# Side-chain replacements in a nanobody directed at ribosomal protein uL23

The target is bacterial uL23, a protein of the large ribosomal subunit.

Target sequence: MNIYDVIKKPLITEKTTVEKDDKNVIAFVVNGAANKIEIKAAVEKLFNAQVSAVNTVNVAGKTKRTAKGIGKRSNWKKAYVTLKEGSNVDFFEA

Starting binder, a nanobody (VHH): QVQLQESGGGLVQPGGSLRLSCAASGRTYNIQWASWFRQAPGKEREFVATAAWDVDLAFYADSVQGRFTVSRDNAKNTVYLQMNSLKPEDTAVYYCAINIKITPGTTEKYWGQGTQVTVSS

The two are predicted to dock like this:
Amino acid sequence: MNIYDVIKKPLITEKTTVEKDDKNVIAFVVNGAANKIEIKAAVEKLFNAQVSAVNTVNVAGKTKRTAKGIGKRSNWKKAYVTLKEGSNVDFFEA
Amino acid sequence: QVQLQESGGGLVQPGGSLRLSCAASGRTYNIQWASWFRQAPGKEREFVATAAWDVDLAFYADSVQGRFTVSRDNAKNTVYLQMNSLKPEDTAVYYCAINIKITPGTTEKYWGQGTQVTVSS
Repeated sequence: MNIYDVIKKPLITEKTTVEKDDKNVIAFVVNGAANKIEIKAAVEKLFNAQVSAVNTVNVAGKTKRTAKGIGKRSNWKKAYVTLKEGSNVDFFEA
Repeated sequence: QVQLQESGGGLVQPGGSLRLSCAASGRTYNIQWASWFRQAPGKEREFVATAAWDVDLAFYADSVQGRFTVSRDNAKNTVYLQMNSLKPEDTAVYYCAINIKITPGTTEKYWGQGTQVTVSS
């Protein structure tokens, strides 16, 4: 997979639960076909980052009521990317 | 070592448009990302948009997606933010920022001084 097709957008509102020894976790919406190896490579290349771990999760789309009955939003894939000590991705930090 | 200067802010009515510019000077090679942030009164600074310097790739905050477009002119070391369909909620000081690669795994971020955008009926 082309590395420029892997990362769809950062999840700016996602909070990390671990901030120890300068480690950071950053969340992204990623291409559903992307695997952890591709996600690591894309983040390292695009953001000049050093990645220690990638965890992915598939998120079910929310159900909503429509005029014709019940509809559902599309499922999407989330990646939690843990950076090595001393590395950061800060284009969305103030 | 790098200086950023924003311009193009001002007062505009709802539904209007503005184009912000950010010119970089000083040590301006190895730019990786050029970004826009904003800070409304009483709120924390928030991400607006970013563009990769060397590839056609951009990301936008959900609140501006489809209304704002980030672009750059690499020959002039300048990044732009085209803001269309402006709303009162877009009122803020807008800051540009540039990420420069120093070494693998090490990047520096530089900030401009900000330009005021006010959207008022």

The site comprises target Y4, I7–I12, L46–Q50 and the C-terminal stretch G86–A94. Numbering is sequential along each chain rather than by an antibody scheme. All structures are predicted, and every binding outcome is computed from them, not measured. Each trial modifies the running best, initially the starting binder.

## 1. P104Y + K109L

In CDR3, binder P104 grazes target N48 and Q50, while K109 hydrogen-bonds to the backbone of target D90 and E93. If these replacements are introduced, binding is predicted to weaken sharply. No reliable pose emerges. Leucine cannot supply lysine's hydrogen bonds, although the bulky tyrosine may also contribute.

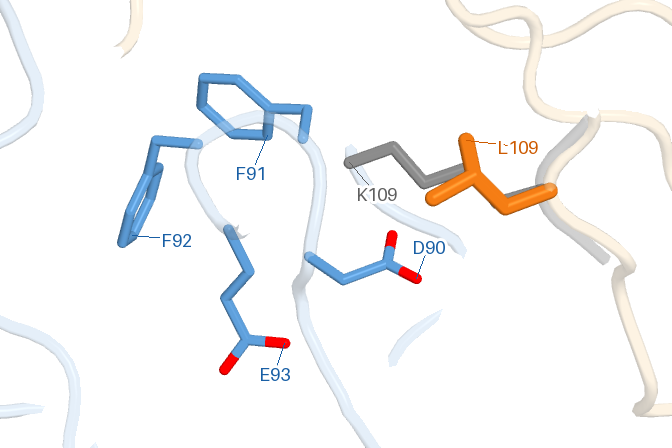
K109L near target D90–E93, with the variant overlaid on the earlier pose (old side chain gray, new orange, target residues blue). In every panel, a dashed line is a polar contact in that particular model; a bond that most other predictions lack is treated as absent in the text.

## 2. F59Y + T107V

Binder F59 (CDR2) lies against target I7–P10, F47 and F91; binder T107 (CDR3) hydrogen-bonds to target N48. The pair renders the binder neither more nor less potent in the prediction. Y59 adds a hydrogen bond to the target I7 backbone, while V107 loses the one to N48, so the effects may cancel.

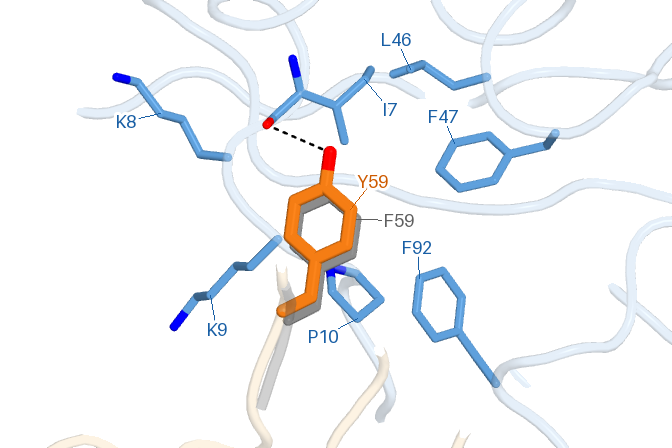
F59Y beside target I7–P10, L46, F47 and F92.

## 3. K101L + T107P

Binder K101 (CDR3) rests against target N48, the hydrogen-bond partner of T107. The mutant is expected to bind less avidly than the running best. Its placement is uncertain. Both replacements remove polar groups near N48, and proline may also distort the loop.

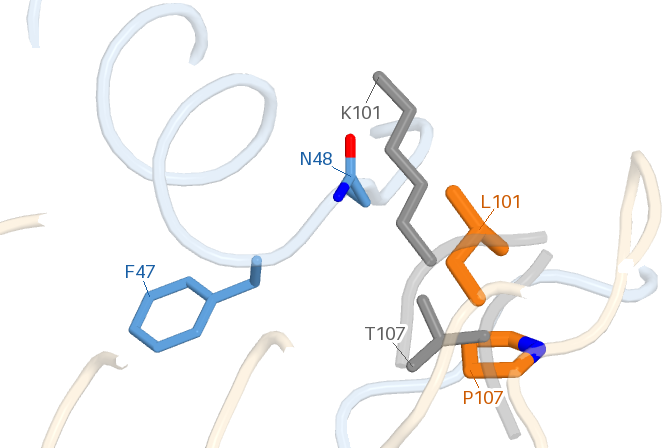
K101L + T107P near target F47 and N48.

## 4. Q32Y + T103S

Binder Q32 (CDR1) skims target F47 and N48; the backbone of binder T103 (CDR3) hydrogen-bonds to N48. With these replacements, predicted binding stays about the same. S103 keeps the backbone bond. Y32 hydrogen-bonds to the backbone of target K45, L46 and N48, but binder W33 loses its packing against L46, possibly offsetting the gain.

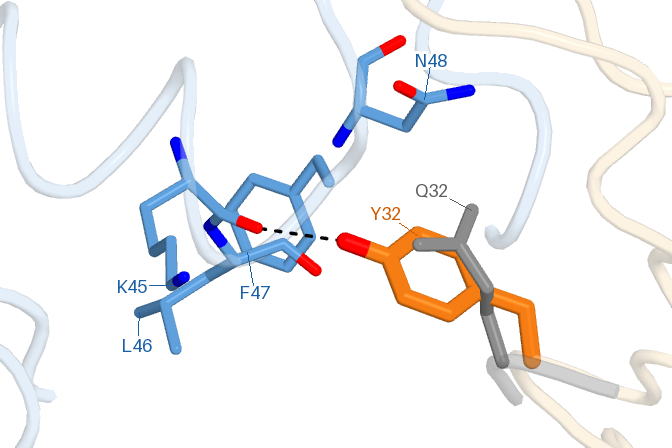
Q32Y beside target K45–N48.

## 5. F59L + K109V

Binder F59 covers target I7–P10, and K109 bonds to the backbone of target D90 and E93. The pair renders the binder far less potent in the model. No dependable pose is found. As in trial 1, a hydrocarbon side chain replaces lysine, suggesting that its amine matters, though neither trial isolates it.

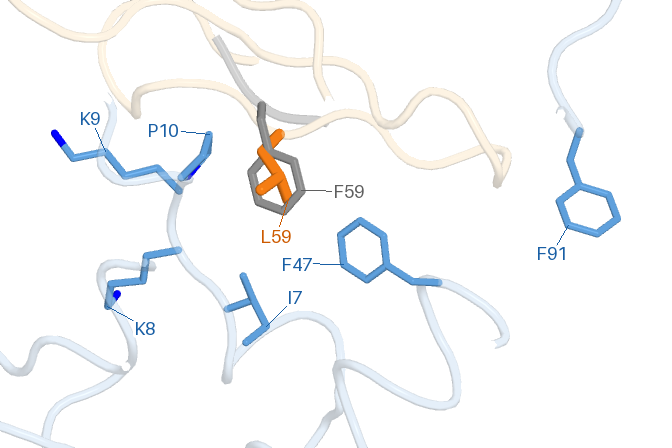
F59L near target I7–P10, F47 and F91.

## 6. Q32D + T103D

Binder Q32 lightly touches target F47 and N48, and T103 binds N48 through its backbone. The mutant should, by prediction, bind much as the running best does. D32 remains peripheral and D103 preserves the backbone bond, which probably explains why both charges are tolerated.

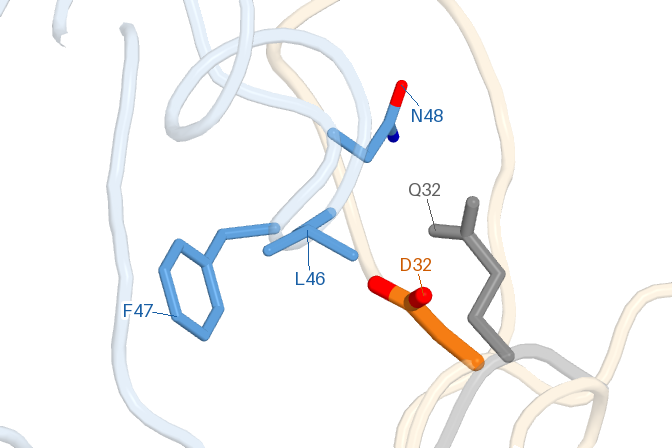
Q32D near target L46–N48.

## 7. Q32H + G105Q

Binder Q32 sits loosely beside target F47 and N48, while the G105 backbone (CDR3) hydrogen-bonds to N48. If both are replaced, predicted binding changes little. H32 bonds to the target L46 backbone and Q105 meets target Q50. Binder P104 gains a bond to N48, but residues 105–107 lose theirs, suggesting an even exchange.

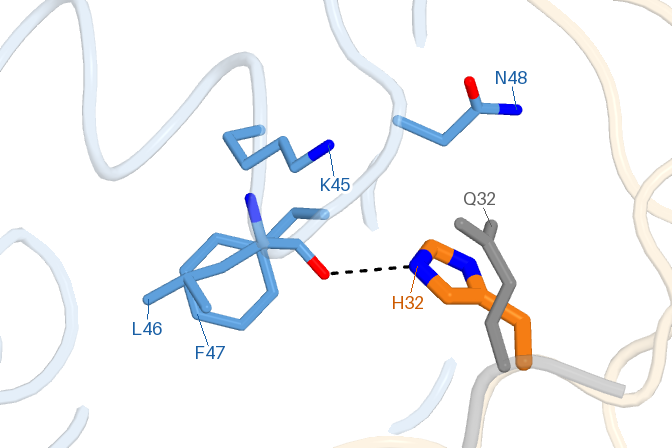
Q32H beside target K45–N48.

## 8. S35R + G105Q

Binder S35 (CDR1) makes slight contact with target F91, and G105 bonds to target N48. The replacements render the binder much less potent in the prediction. The complex cannot be modelled with confidence. Since G105Q is tolerated in trial 7, the likelier cause is a long, charged arginine crowding F91.

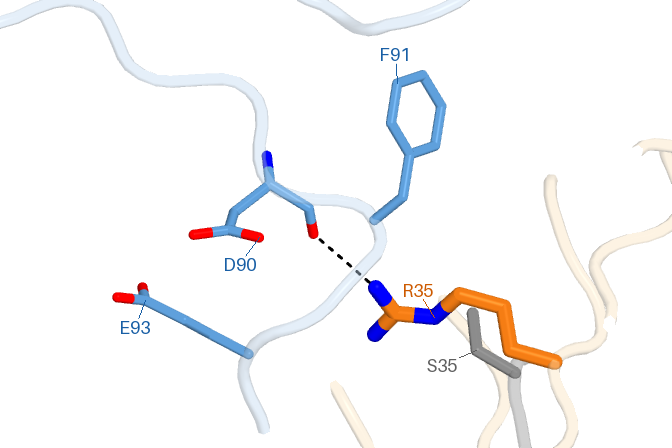
S35R near target D90, F91 and E93.

## 9. F59Y + T107N

Binder F59 rests on target I7–P10, and T107 hydrogen-bonds to target N48. The mutant is expected to bind more avidly and becomes the running best. Y59 again bonds to the target I7 backbone. N107 keeps the N48 bond, adds bonds to the backbone of target F47, N48 and N88, and contacts F91. Trial 2 differs only in having valine here, so the gain points to asparagine, whose amide can both donate and accept hydrogen bonds.

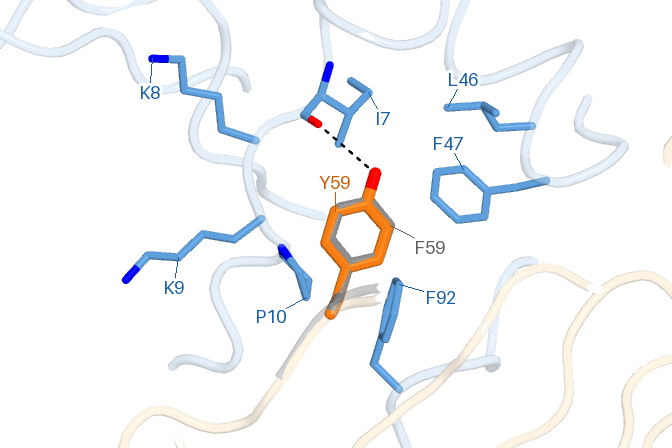
F59Y beside target I7–P10, L46, F47 and F92.

## 10. Y59G + N107S

Binder Y59 spans target I7–P10 and F92, while N107 links target F47, N48 and N88. If these replacements are introduced, binding is predicted to weaken. G59 only brushes target P10 and I12, and the salt bridge from binder D62 to target K9 disappears. S107 bonds only to N48, probably being too short to sustain the network.

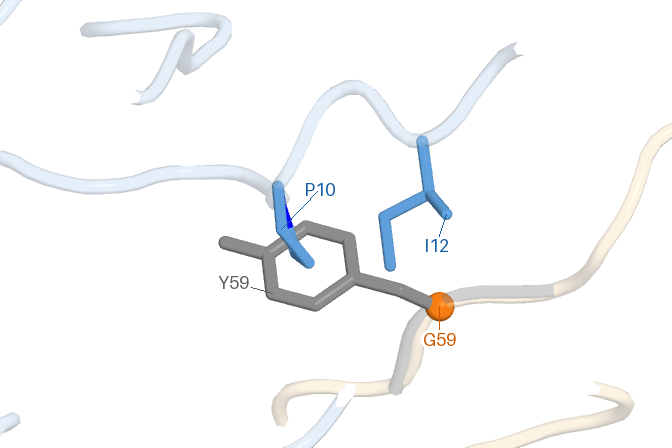
Y59G near target P10 and I12, with the old binder overlaid on the new pose.

## 11. T103S + T106Y

Binder T103 and T106, both in CDR3, hydrogen-bond to target N48 through their backbones. The pair renders the binder more potent in the model and is carried forward. Both bonds persist, and Y106 now lies against target N88. This added surface is a plausible cause, since T103S brings no evident gain in trial 4, but neither replacement is tested alone.

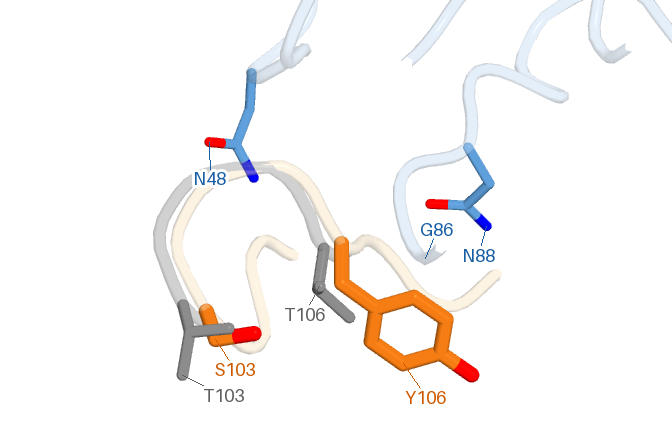
T103S + T106Y near target N48, G86 and N88.

## 12. Y59F + N107Y

Binder Y59 bonds to the target I7 backbone, and N107 to target F47, N48 and N88. The mutant is predicted to bind less avidly than the running best. F59 still covers I7–P10 but lacks the hydroxyl. Y107 merely leans on N88, suggesting that a ring cannot substitute for the amide's hydrogen bonds.

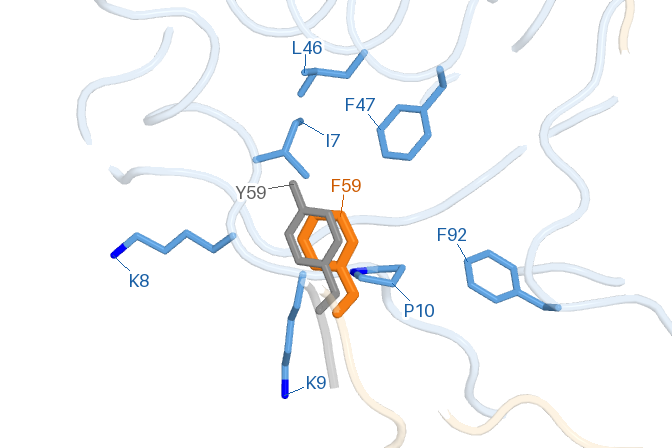
Y59F beside target I7–P10, L46, F47 and F92.

## 13. V55I + Y59M

In CDR2, binder V55 touches target Y4, and Y59 covers target I7–P10 and F92. With these replacements, computed binding weakens. I55 additionally reaches target L46, but M59 abandons I7–K9, and binder W33 loses its hydrogen bond to the L46 backbone. These losses may outweigh the added contact.

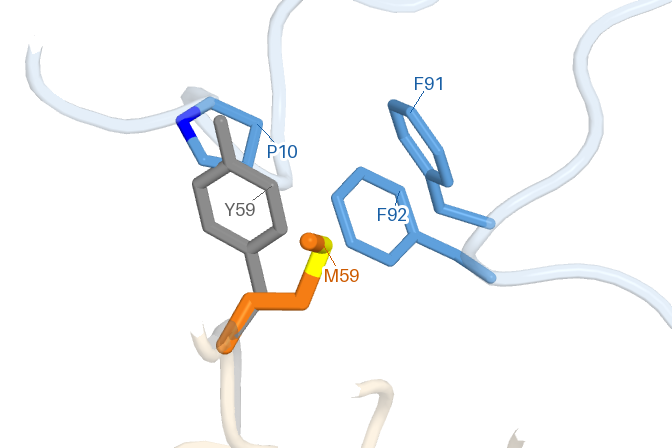
Y59M near target P10, F91 and F92, with the old binder overlaid on the new pose.

## 14. A34G + T50I

Binder A34 (CDR1) has no persistent target contact; T50 (CDR2) now touches target F92. The pair raises predicted potency and joins the running best. I50 contacts both target F91 and F92, and binder W33 again packs against target L46. A larger nonpolar side chain plausibly suits these rings. G34 stays clear of the target, though an indirect contribution is possible.

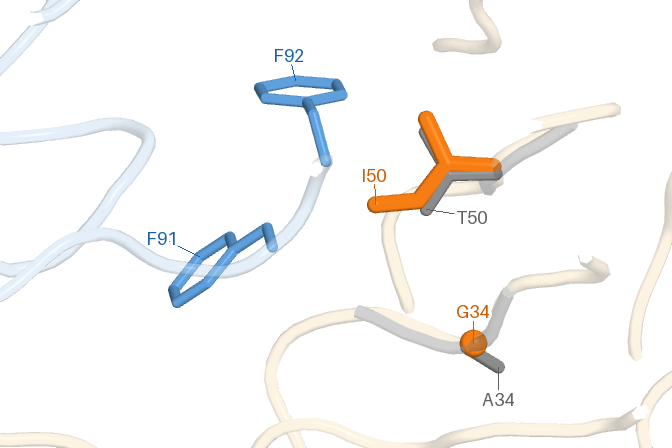
A34G + T50I, shown with target F91 and F92.

## 15. K101S + N107T

Binder K101 lies against target N48, and N107 bonds to target F47, N48 and N88. The mutant is expected to bind far less avidly than the running best. S101 gains a hydrogen bond to N48, but T107 only packs against N48 and F91. Loss of the asparagine network is the likely cause, perhaps compounded by removing lysine.

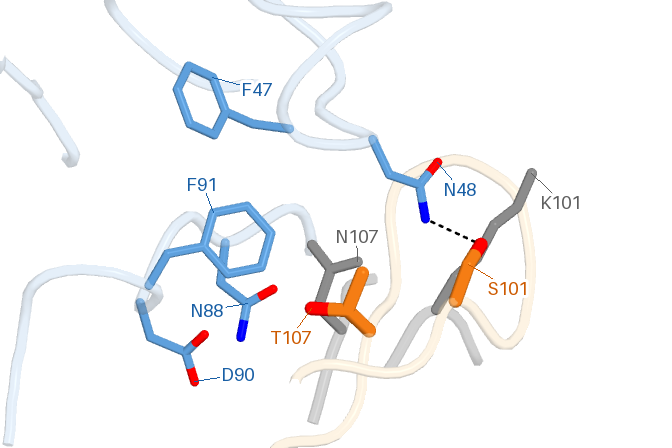
K101S + N107T near target F47, N48, N88, D90 and F91.

## 16. Y59F + S103R

Binder Y59 bonds to the target I7 backbone, and the S103 backbone to target N48. If these replacements are introduced, predicted binding stays about the same. F59 retains the packing and R103 the backbone bond. The hydroxyl thus appears dispensable, which further implicates N107Y in trial 12.

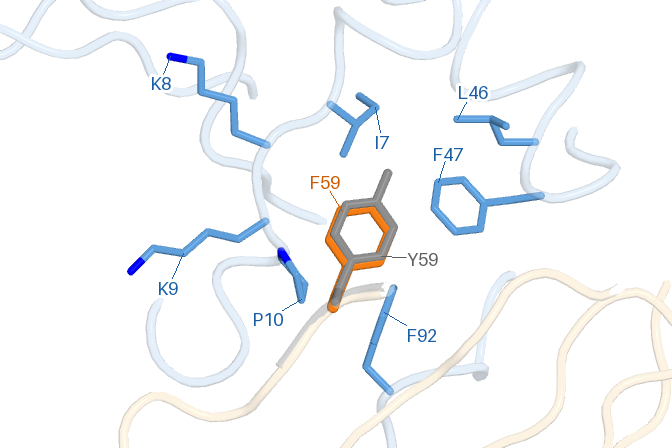
Y59F beside target I7–P10, L46, F47 and F92.

## 17. I50L + Y59A

Binder I50 contacts target F91 and F92, and Y59 covers target I7–P10 and F92. The pair leaves modelled potency essentially unchanged. L50 retains only F91 and A59 only P10, while binder Q32 gains a bond to the target N48 backbone. The contacts do not readily explain this tolerance.

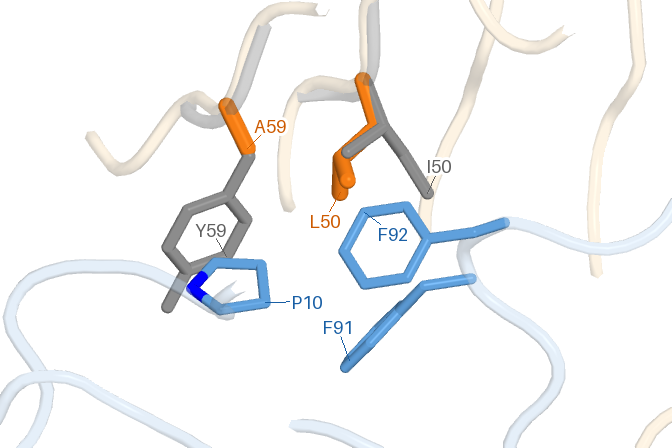
I50L + Y59A near target P10, F91 and F92, with the old binder overlaid on the new pose.

## Overall best and target preferences

The overall best, from trial 14, carries A34G + T50I + F59Y + T103S + T106Y + T107N. It is predicted to bind far better than the starting binder, with moderate confidence in the interface.

Final sequence: QVQLQESGGGLVQPGGSLRLSCAASGRTYNIQWGSWFRQAPGKEREFVAIAAWDVDLAYYADSVQGRFTVSRDNAKNTVYLQMNSLKPEDTAVYYCAINIKISPGYNEKYWGQGTQVTVSS

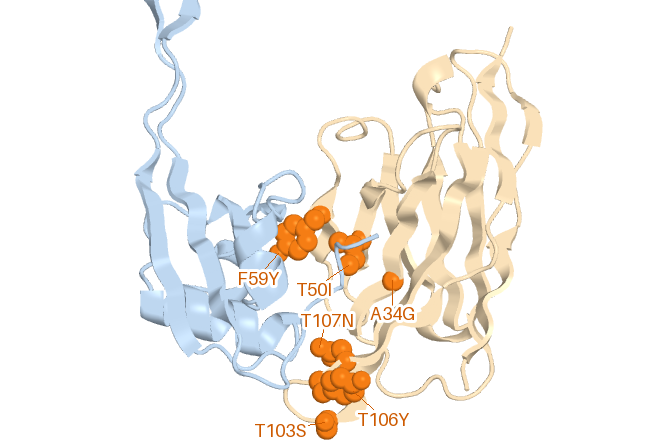
The final complex, with the target pale blue, the binder pale orange and the changed side chains as orange spheres.

The predictions favor a CDR3 that hydrogen-bonds around target N48 and N88, most clearly through asparagine at binder position 107. Tyrosine at 106 appears to add useful packing. Position 103 binds through its backbone and accepts varied side chains, as does the peripheral position 32.

Target L46, F47, F91 and F92 suit nonpolar partners, supplied by binder W33, I50 and L57 and framework F37 and F47. Along target I7–P10, tyrosine or phenylalanine at binder position 59 gives the broadest coverage, although alanine is tolerated alongside L50. The best design also keeps binder D62 paired with target K9, binder K101 against target N48, and binder K109 bonded to the backbone of target D90 and E93.

With the caveat that replacements are tested in pairs, the predictions argue against giving up N107, replacing K101, placing a hydrophobic residue at 109, or introducing arginine at 35.